User: The target is the iron donor protein CyaY from Pseudomonadota.

Target sequence: MIESDFLQLTEKTFEEAEAFADANYPNSDSYREGNVLTIELEDGPSVVINRQEAMQEMWLAAPSGGFHFKHDADGSLRCTRDGVLFETYLQRALEGR

Starting nanobody, numbered sequentially along the chain: QVQLVESGGGLVQPGGSLRLSCAASGFTISDAHMYWVRQAPGKGPEWLSHMIAYTGATKYTDSVKGRFTISRDNAKNTLYLQMNSLKPDDTAVYYCVALGLGGDFGYYWGQGTQVTVSS

All structures and effects on binding discussed here are computed predictions, not laboratory measurements.

The binder's F105, in CDR3, packs against target V48, N50, W59, L60 and A61. What happens with F105I?

Expert: The mutant comes out far behind the starting design in the prediction, with no reliable docking arrangement. A broad aromatic ring can cover several strand residues at once, and the smaller, branched isoleucine probably cannot.

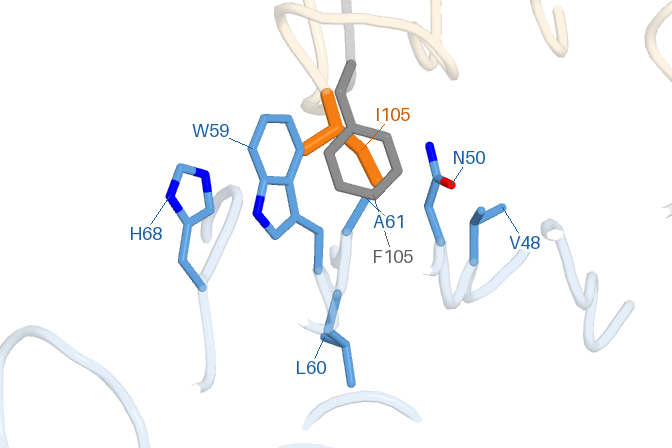
F105I near target V48, N50, W59, L60 and A61, with the old side chain gray, the new one orange and target residues blue. These views use one predicted model apiece and draw its polar contacts as dashes; the discussion ignores those that don't recur across predictions.

User: What about G100I? That CDR3 glycine has no steady contact with the target.

Expert: It is predicted to be advantageous, and the mutant becomes the incumbent, the best design so far. I100 makes no steady target contact either, although the binder's framework W47 now reaches target P63. The benefit may be indirect, perhaps through a less flexible loop.

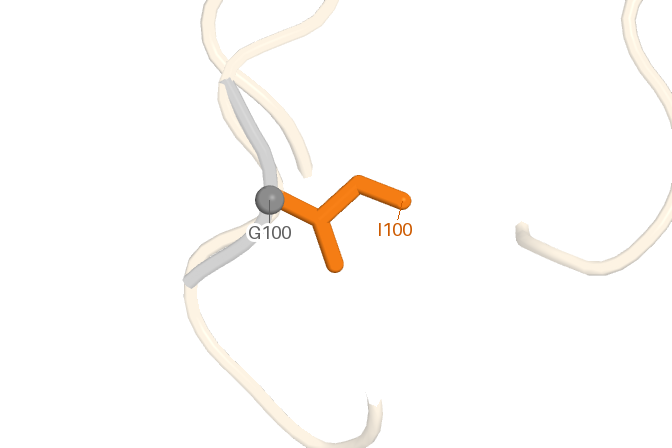
G100I, with no target residue near enough to be drawn.

User: The binder's Y107, in CDR3, hydrogen-bonds to the backbone of target S46 and rests against A62 and P63. How does Y107V fare?

Expert: It is computed to be highly unfavorable, and the model cannot place the binder with confidence. Valine has neither the ring nor the hydroxyl, so it probably supplies neither the packing nor the hydrogen bond.

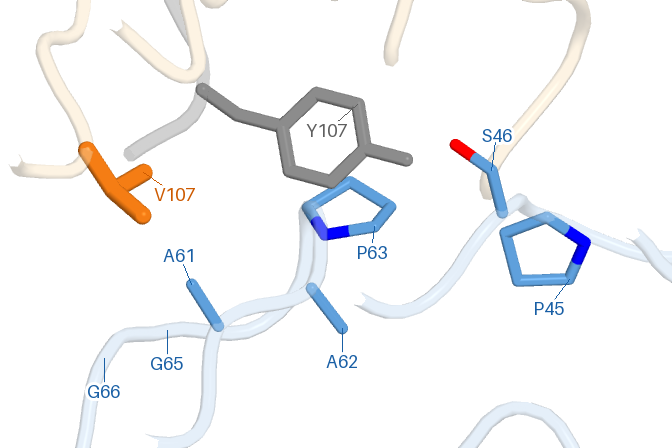
Y107V beside target P45, S46, A62 and P63.

User: Next door, the binder's G106 only grazes target A61. What does G106D do?

Expert: The modelled interaction gets much weaker, and no dependable pose emerges. Between F105 and Y107 there may be little room for a side chain, or the loop may need a backbone shape that glycine adopts most easily.

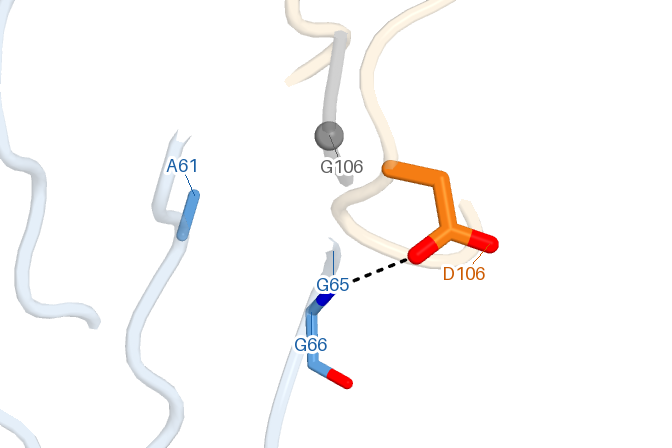
G106D near target A61, G65 and G66.

User: L101 in CDR3 leans on target V48 and makes a backbone hydrogen bond to N50. And if we try L101E?

Expert: The calculation strongly disfavors it. E101 keeps both contacts and adds a hydrogen bond to target T38, so the contacts alone do not explain the result. Possibly that bond fails to repay the cost of stripping water from a carboxylate beside a nonpolar surface.

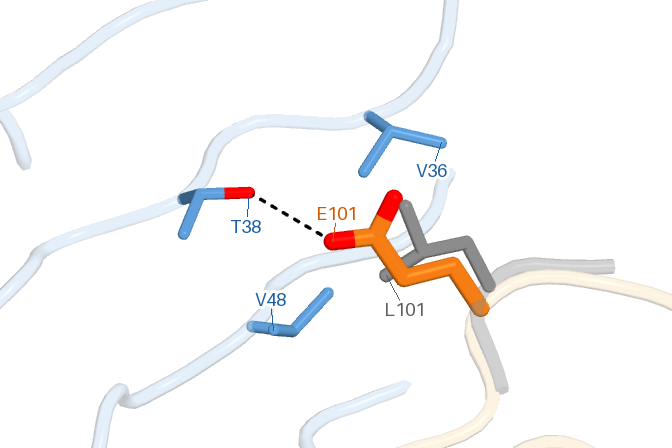
L101E next to target V36, T38 and V48.

User: Another CDR3 leucine, L99, also sits against target V48. How does L99N compare?

Expert: It falls far behind the incumbent in the prediction, and its placement is uncertain. Asparagine is close to leucine in size but polar, which suggests that this spot needs a hydrophobic partner for the valine.

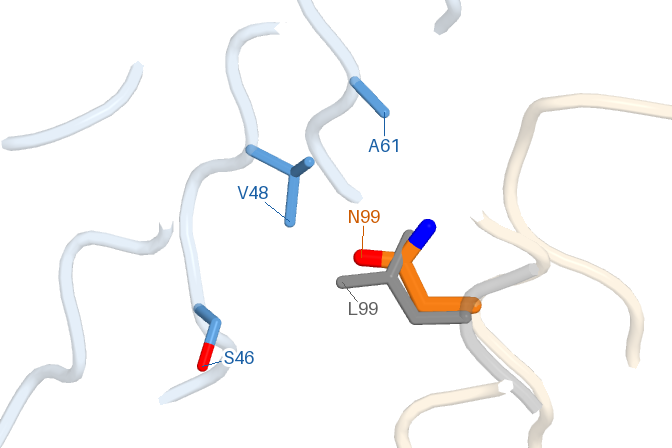
L99N near target S46, V48 and A61.

User: Take the binder's Y107 again, with its bond to the target's S46 backbone and its packing on A62 and P63. What about Y107W?

Expert: This is predicted to be severely damaging, leaving no trustworthy pose. Aromatic character alone seems insufficient. Tryptophan is wider and holds its hydrogen-bond donor in a different place, so it may not fit the space tyrosine fills.

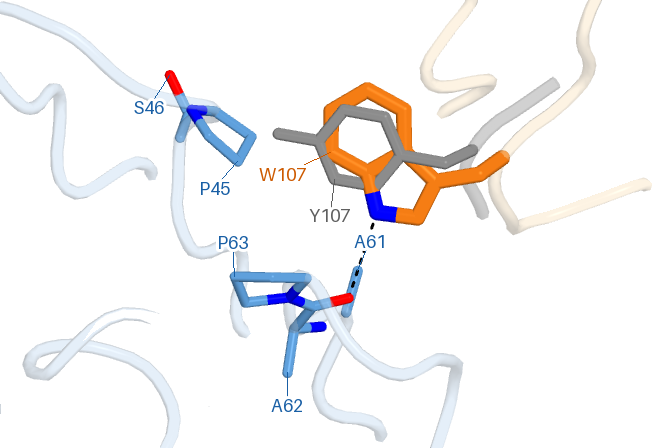
Y107W among target P45, S46, A61, A62 and P63.

User: And Y107S, replacing that same tyrosine against target S46, A62 and P63?

Expert: Here the modelled interaction is much weaker, and the binder finds no convincing position. Serine has a hydroxyl, but probably holds it too close to the main chain to reach S46, and it has no ring for packing.

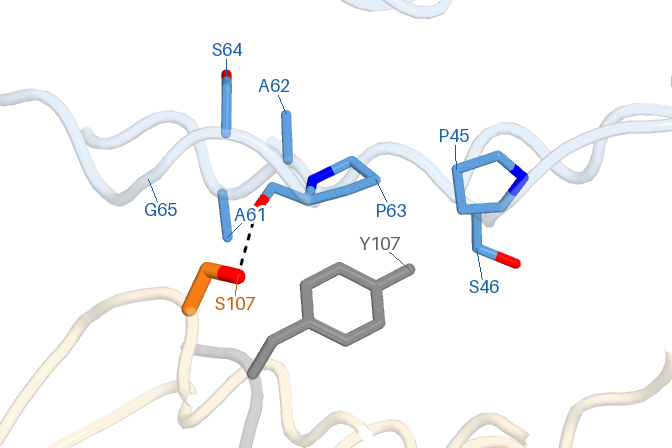
Y107S with target P45, S46, A62 and P63.

User: What does L99R do to the binder leucine that touches target V48?

Expert: The calculation disfavors it by a wide margin and gives no reliable complex. Arginine is long and charged where asparagine is short and neutral, yet both fare badly, which points to a need for compact, nonpolar packing.

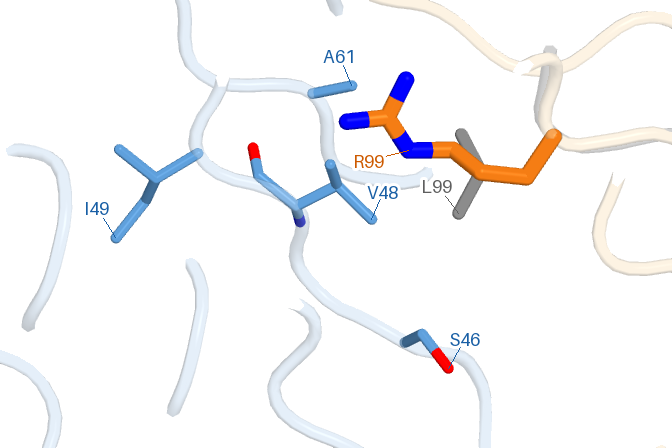
L99R, laid onto the earlier design's pose, near target S46, V48, I49 and A61.

User: In CDR1, the binder's H33 packs against target T38 and hydrogen-bonds to it. How does H33E turn out?

Expert: It comes out ahead in the prediction and joins G100I in the new incumbent. The glutamate gives up T38 and hydrogen-bonds to target S46. The binder's Y35 and Y107 both gain packing on target P45, while L101 loses its backbone bond to N50. A carboxylate is a good acceptor for a serine hydroxyl, and the gain may reflect a closer fit around P45 and S46.

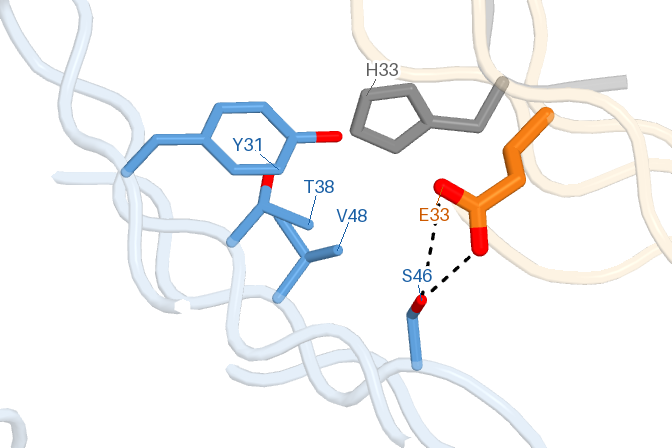
H33E near target Y31, T38, S46 and V48.

User: With that in place, what about G106S, at the binder glycine that just brushes target A61?

Expert: It is computed to be very unfavorable. S106 has no steady target contact, the binder's L99 and L101 both lose target V48, and F105 loses W59. The binder's D62 also ends up near the like-charged target E42. Since serine and aspartate are both disfavored, CDR3 probably needs glycine here to seat its hydrophobic residues.

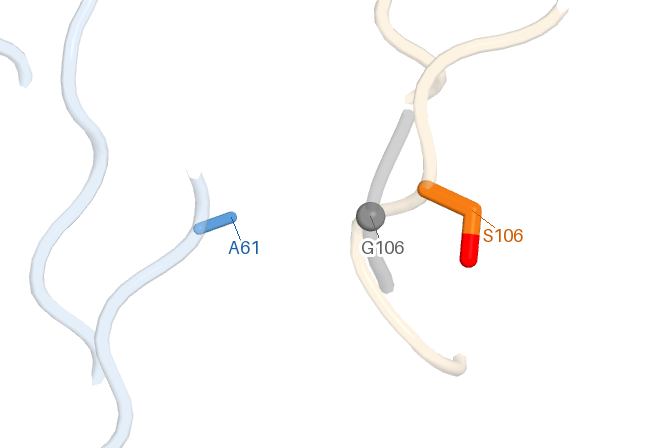
G106S beside target A61.

User: The binder's Y107 now packs on target P45, A61, A62 and P63 and still bonds to the S46 backbone. What happens with Y107F?

Expert: The modelled interaction gets weaker. F107 still covers P45, A62 and P63, but loses A61 and the hydrogen bond. Only the hydroxyl has been removed, so it appears to contribute beyond what the ring provides.

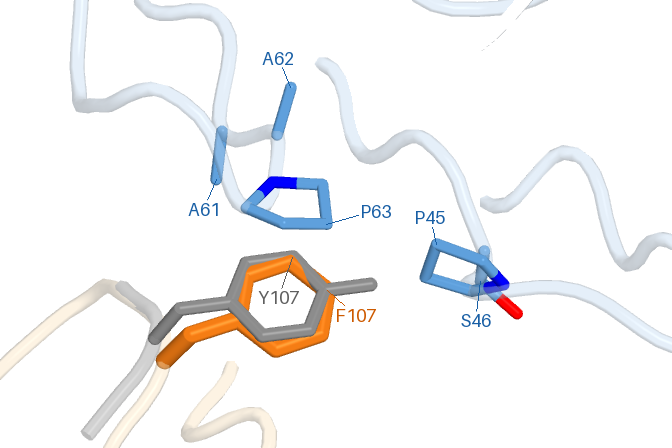
Y107F against target P45, S46, A61, A62 and P63.

User: How about Y107R, for the same tyrosine that spans target P45, S46 and A61 through P63?

Expert: That mutant comes out behind in the prediction. R107 packs on P45, A62, P63 and G65 and bonds to the backbones of S46 and A62, while the binder's W109 gains a bond to the P63 backbone. However, the binder's E33 and Y35 lose hydrogen bonds to target S46, and H50 loses its bond to E40. Arginine seems to make its contacts at the expense of the surrounding polar network.

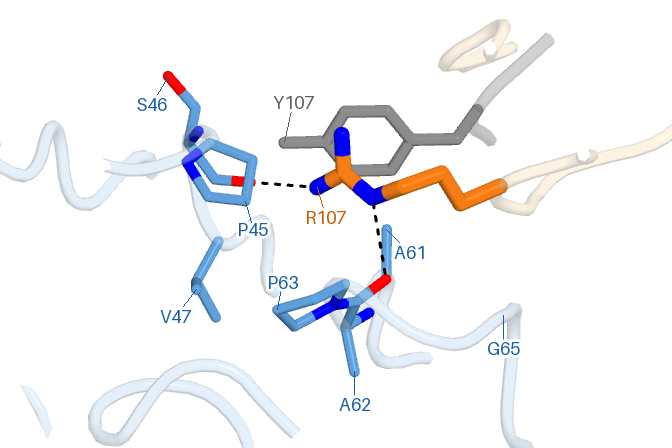
Y107R near target P45, S46, A62, P63 and G65.

User: What does Y107H do in place of that tyrosine's packing and its bond to the target's S46 backbone?

Expert: It is predicted to be highly damaging. H107 touches target P45, A61 and A62 and bonds to the A62 backbone, but reaches neither S46 nor P63. The binder's W47 loses P63 too. The smaller ring is probably too short, consistent with a site that suits tyrosine's combination of length, flat surface and terminal donor.

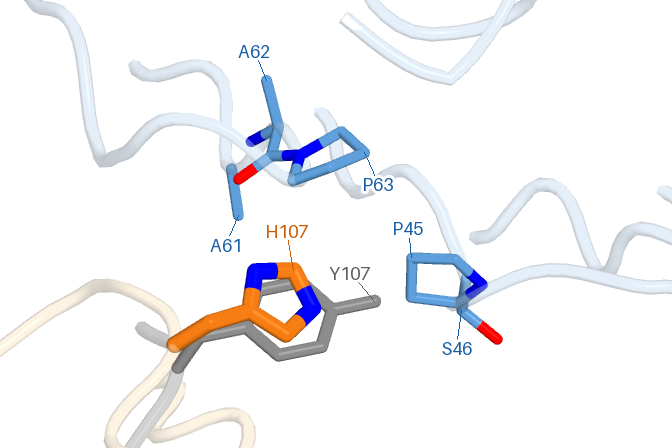
Y107H beside target P45, S46, A61, A62 and P63.

User: In CDR2, the binder's I52 makes only glancing contact with target Y31 and E40. What about I52N?

Expert: The calculation favors it, so it is carried forward with G100I and H33E as the incumbent. N52 packs on Y31 and hydrogen-bonds to E40. The binder's nearby Y54 now packs on target Y31 and T38 and bonds to T38, although W47 loses target G44. An amide suits a carboxylate neighbor, and it may also help seat CDR2 so that Y54 can engage.

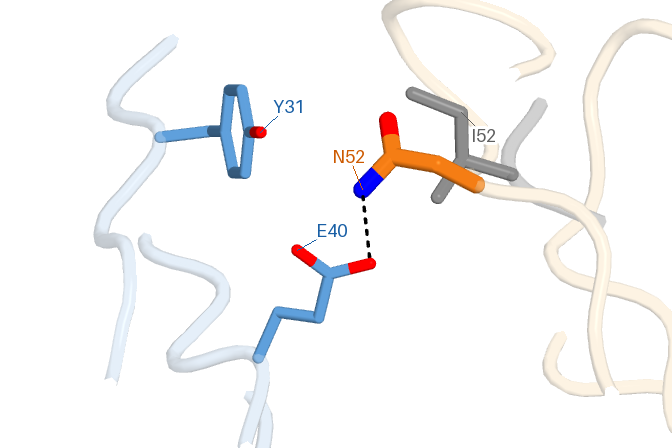
I52N between target Y31 and E40.

User: And N52L, replacing the binder asparagine that touches target Y31 and bonds to E40?

Expert: It is computed to be unfavorable. L52 packs on E40 but cannot hydrogen-bond to it, and the binder's Y54 loses its packing on Y31 and its bond to T38. The binder's W47 regains target G44, and a like-charge approach between binder E33 and target E40 disappears, but these apparently do not compensate. Similar bulk seems a poor substitute for the amide.

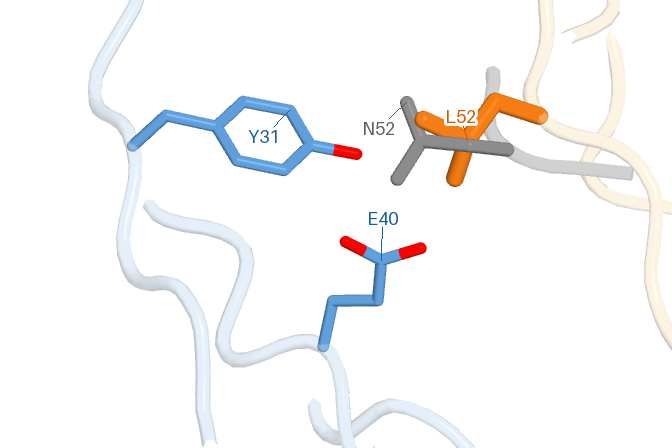
N52L next to target Y31 and E40.

User: What does N52G do to that asparagine's hold on target Y31 and E40?

Expert: The modelled interaction becomes far weaker. G52 has no steady target contact, and the binder's Y54 loses both Y31 and T38 entirely. Across the residues tried, a side chain here seems to help support CDR2, and one that can bond to E40 does so best.

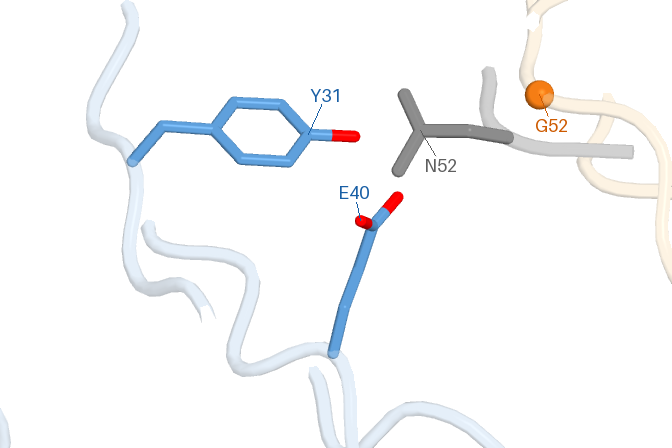
N52G near target Y31 and E40.

User: Which design is best overall, and what does this target want from a binder?

Expert: The best design combines G100I, H33E and I52N. It comes out far ahead of the start in the prediction, with a confidently modelled interface.

Final sequence: QVQLVESGGGLVQPGGSLRLSCAASGFTISDAEMYWVRQAPGKGPEWLSHMNAYTGATKYTDSVKGRFTISRDNAKNTLYLQMNSLKPDDTAVYYCVALILGGDFGYYWGQGTQVTVSS

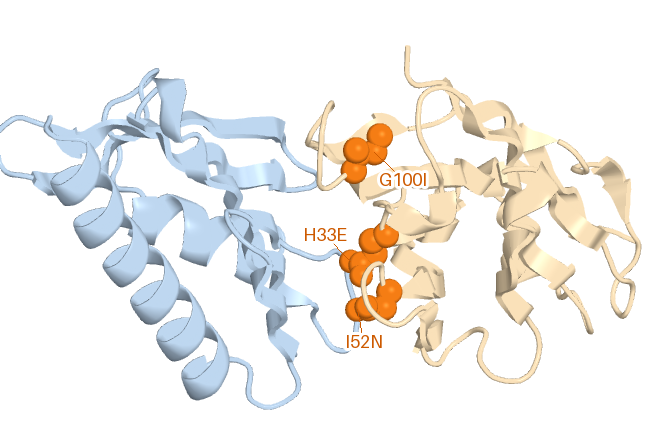
The whole final complex, with the target pale blue, the binder pale orange and the side chains that differ from the start shown as orange spheres.

The predictions favor hydrophobic CDR3 side chains over the target's strands: leucines at binder positions 99 and 101 against V48, and phenylalanine at 105 across V48, N50, W59 and A61. Tyrosine at 107 beats every replacement tried, packing on target A61, A62 and P63 while bonding to the S46 backbone. Glycine is preferred at binder position 106 and isoleucine at 100, probably both for loop shape.

Beside that patch, the predictions favor well-placed polar groups. The binder's E33 and Y35 bond to target S46, H50 and N52 bond to E40, and Y54 bonds to T38 while packing on Y31. The binder's K59 forms salt bridges with target D29 and E40, W47 covers P45 and P63, and T61 bonds to D43. Of these binder positions only 33 and 52 are varied, so the others' importance is inferred from contacts.

The calculations argue against polar or charged residues at binder positions 99 and 101, a smaller aliphatic residue at 105, a side chain at 106, and losing the amide at 52. They also caution against judging a substitution by its new hydrogen bonds alone, since E101 and R107 each add one and are still disfavored.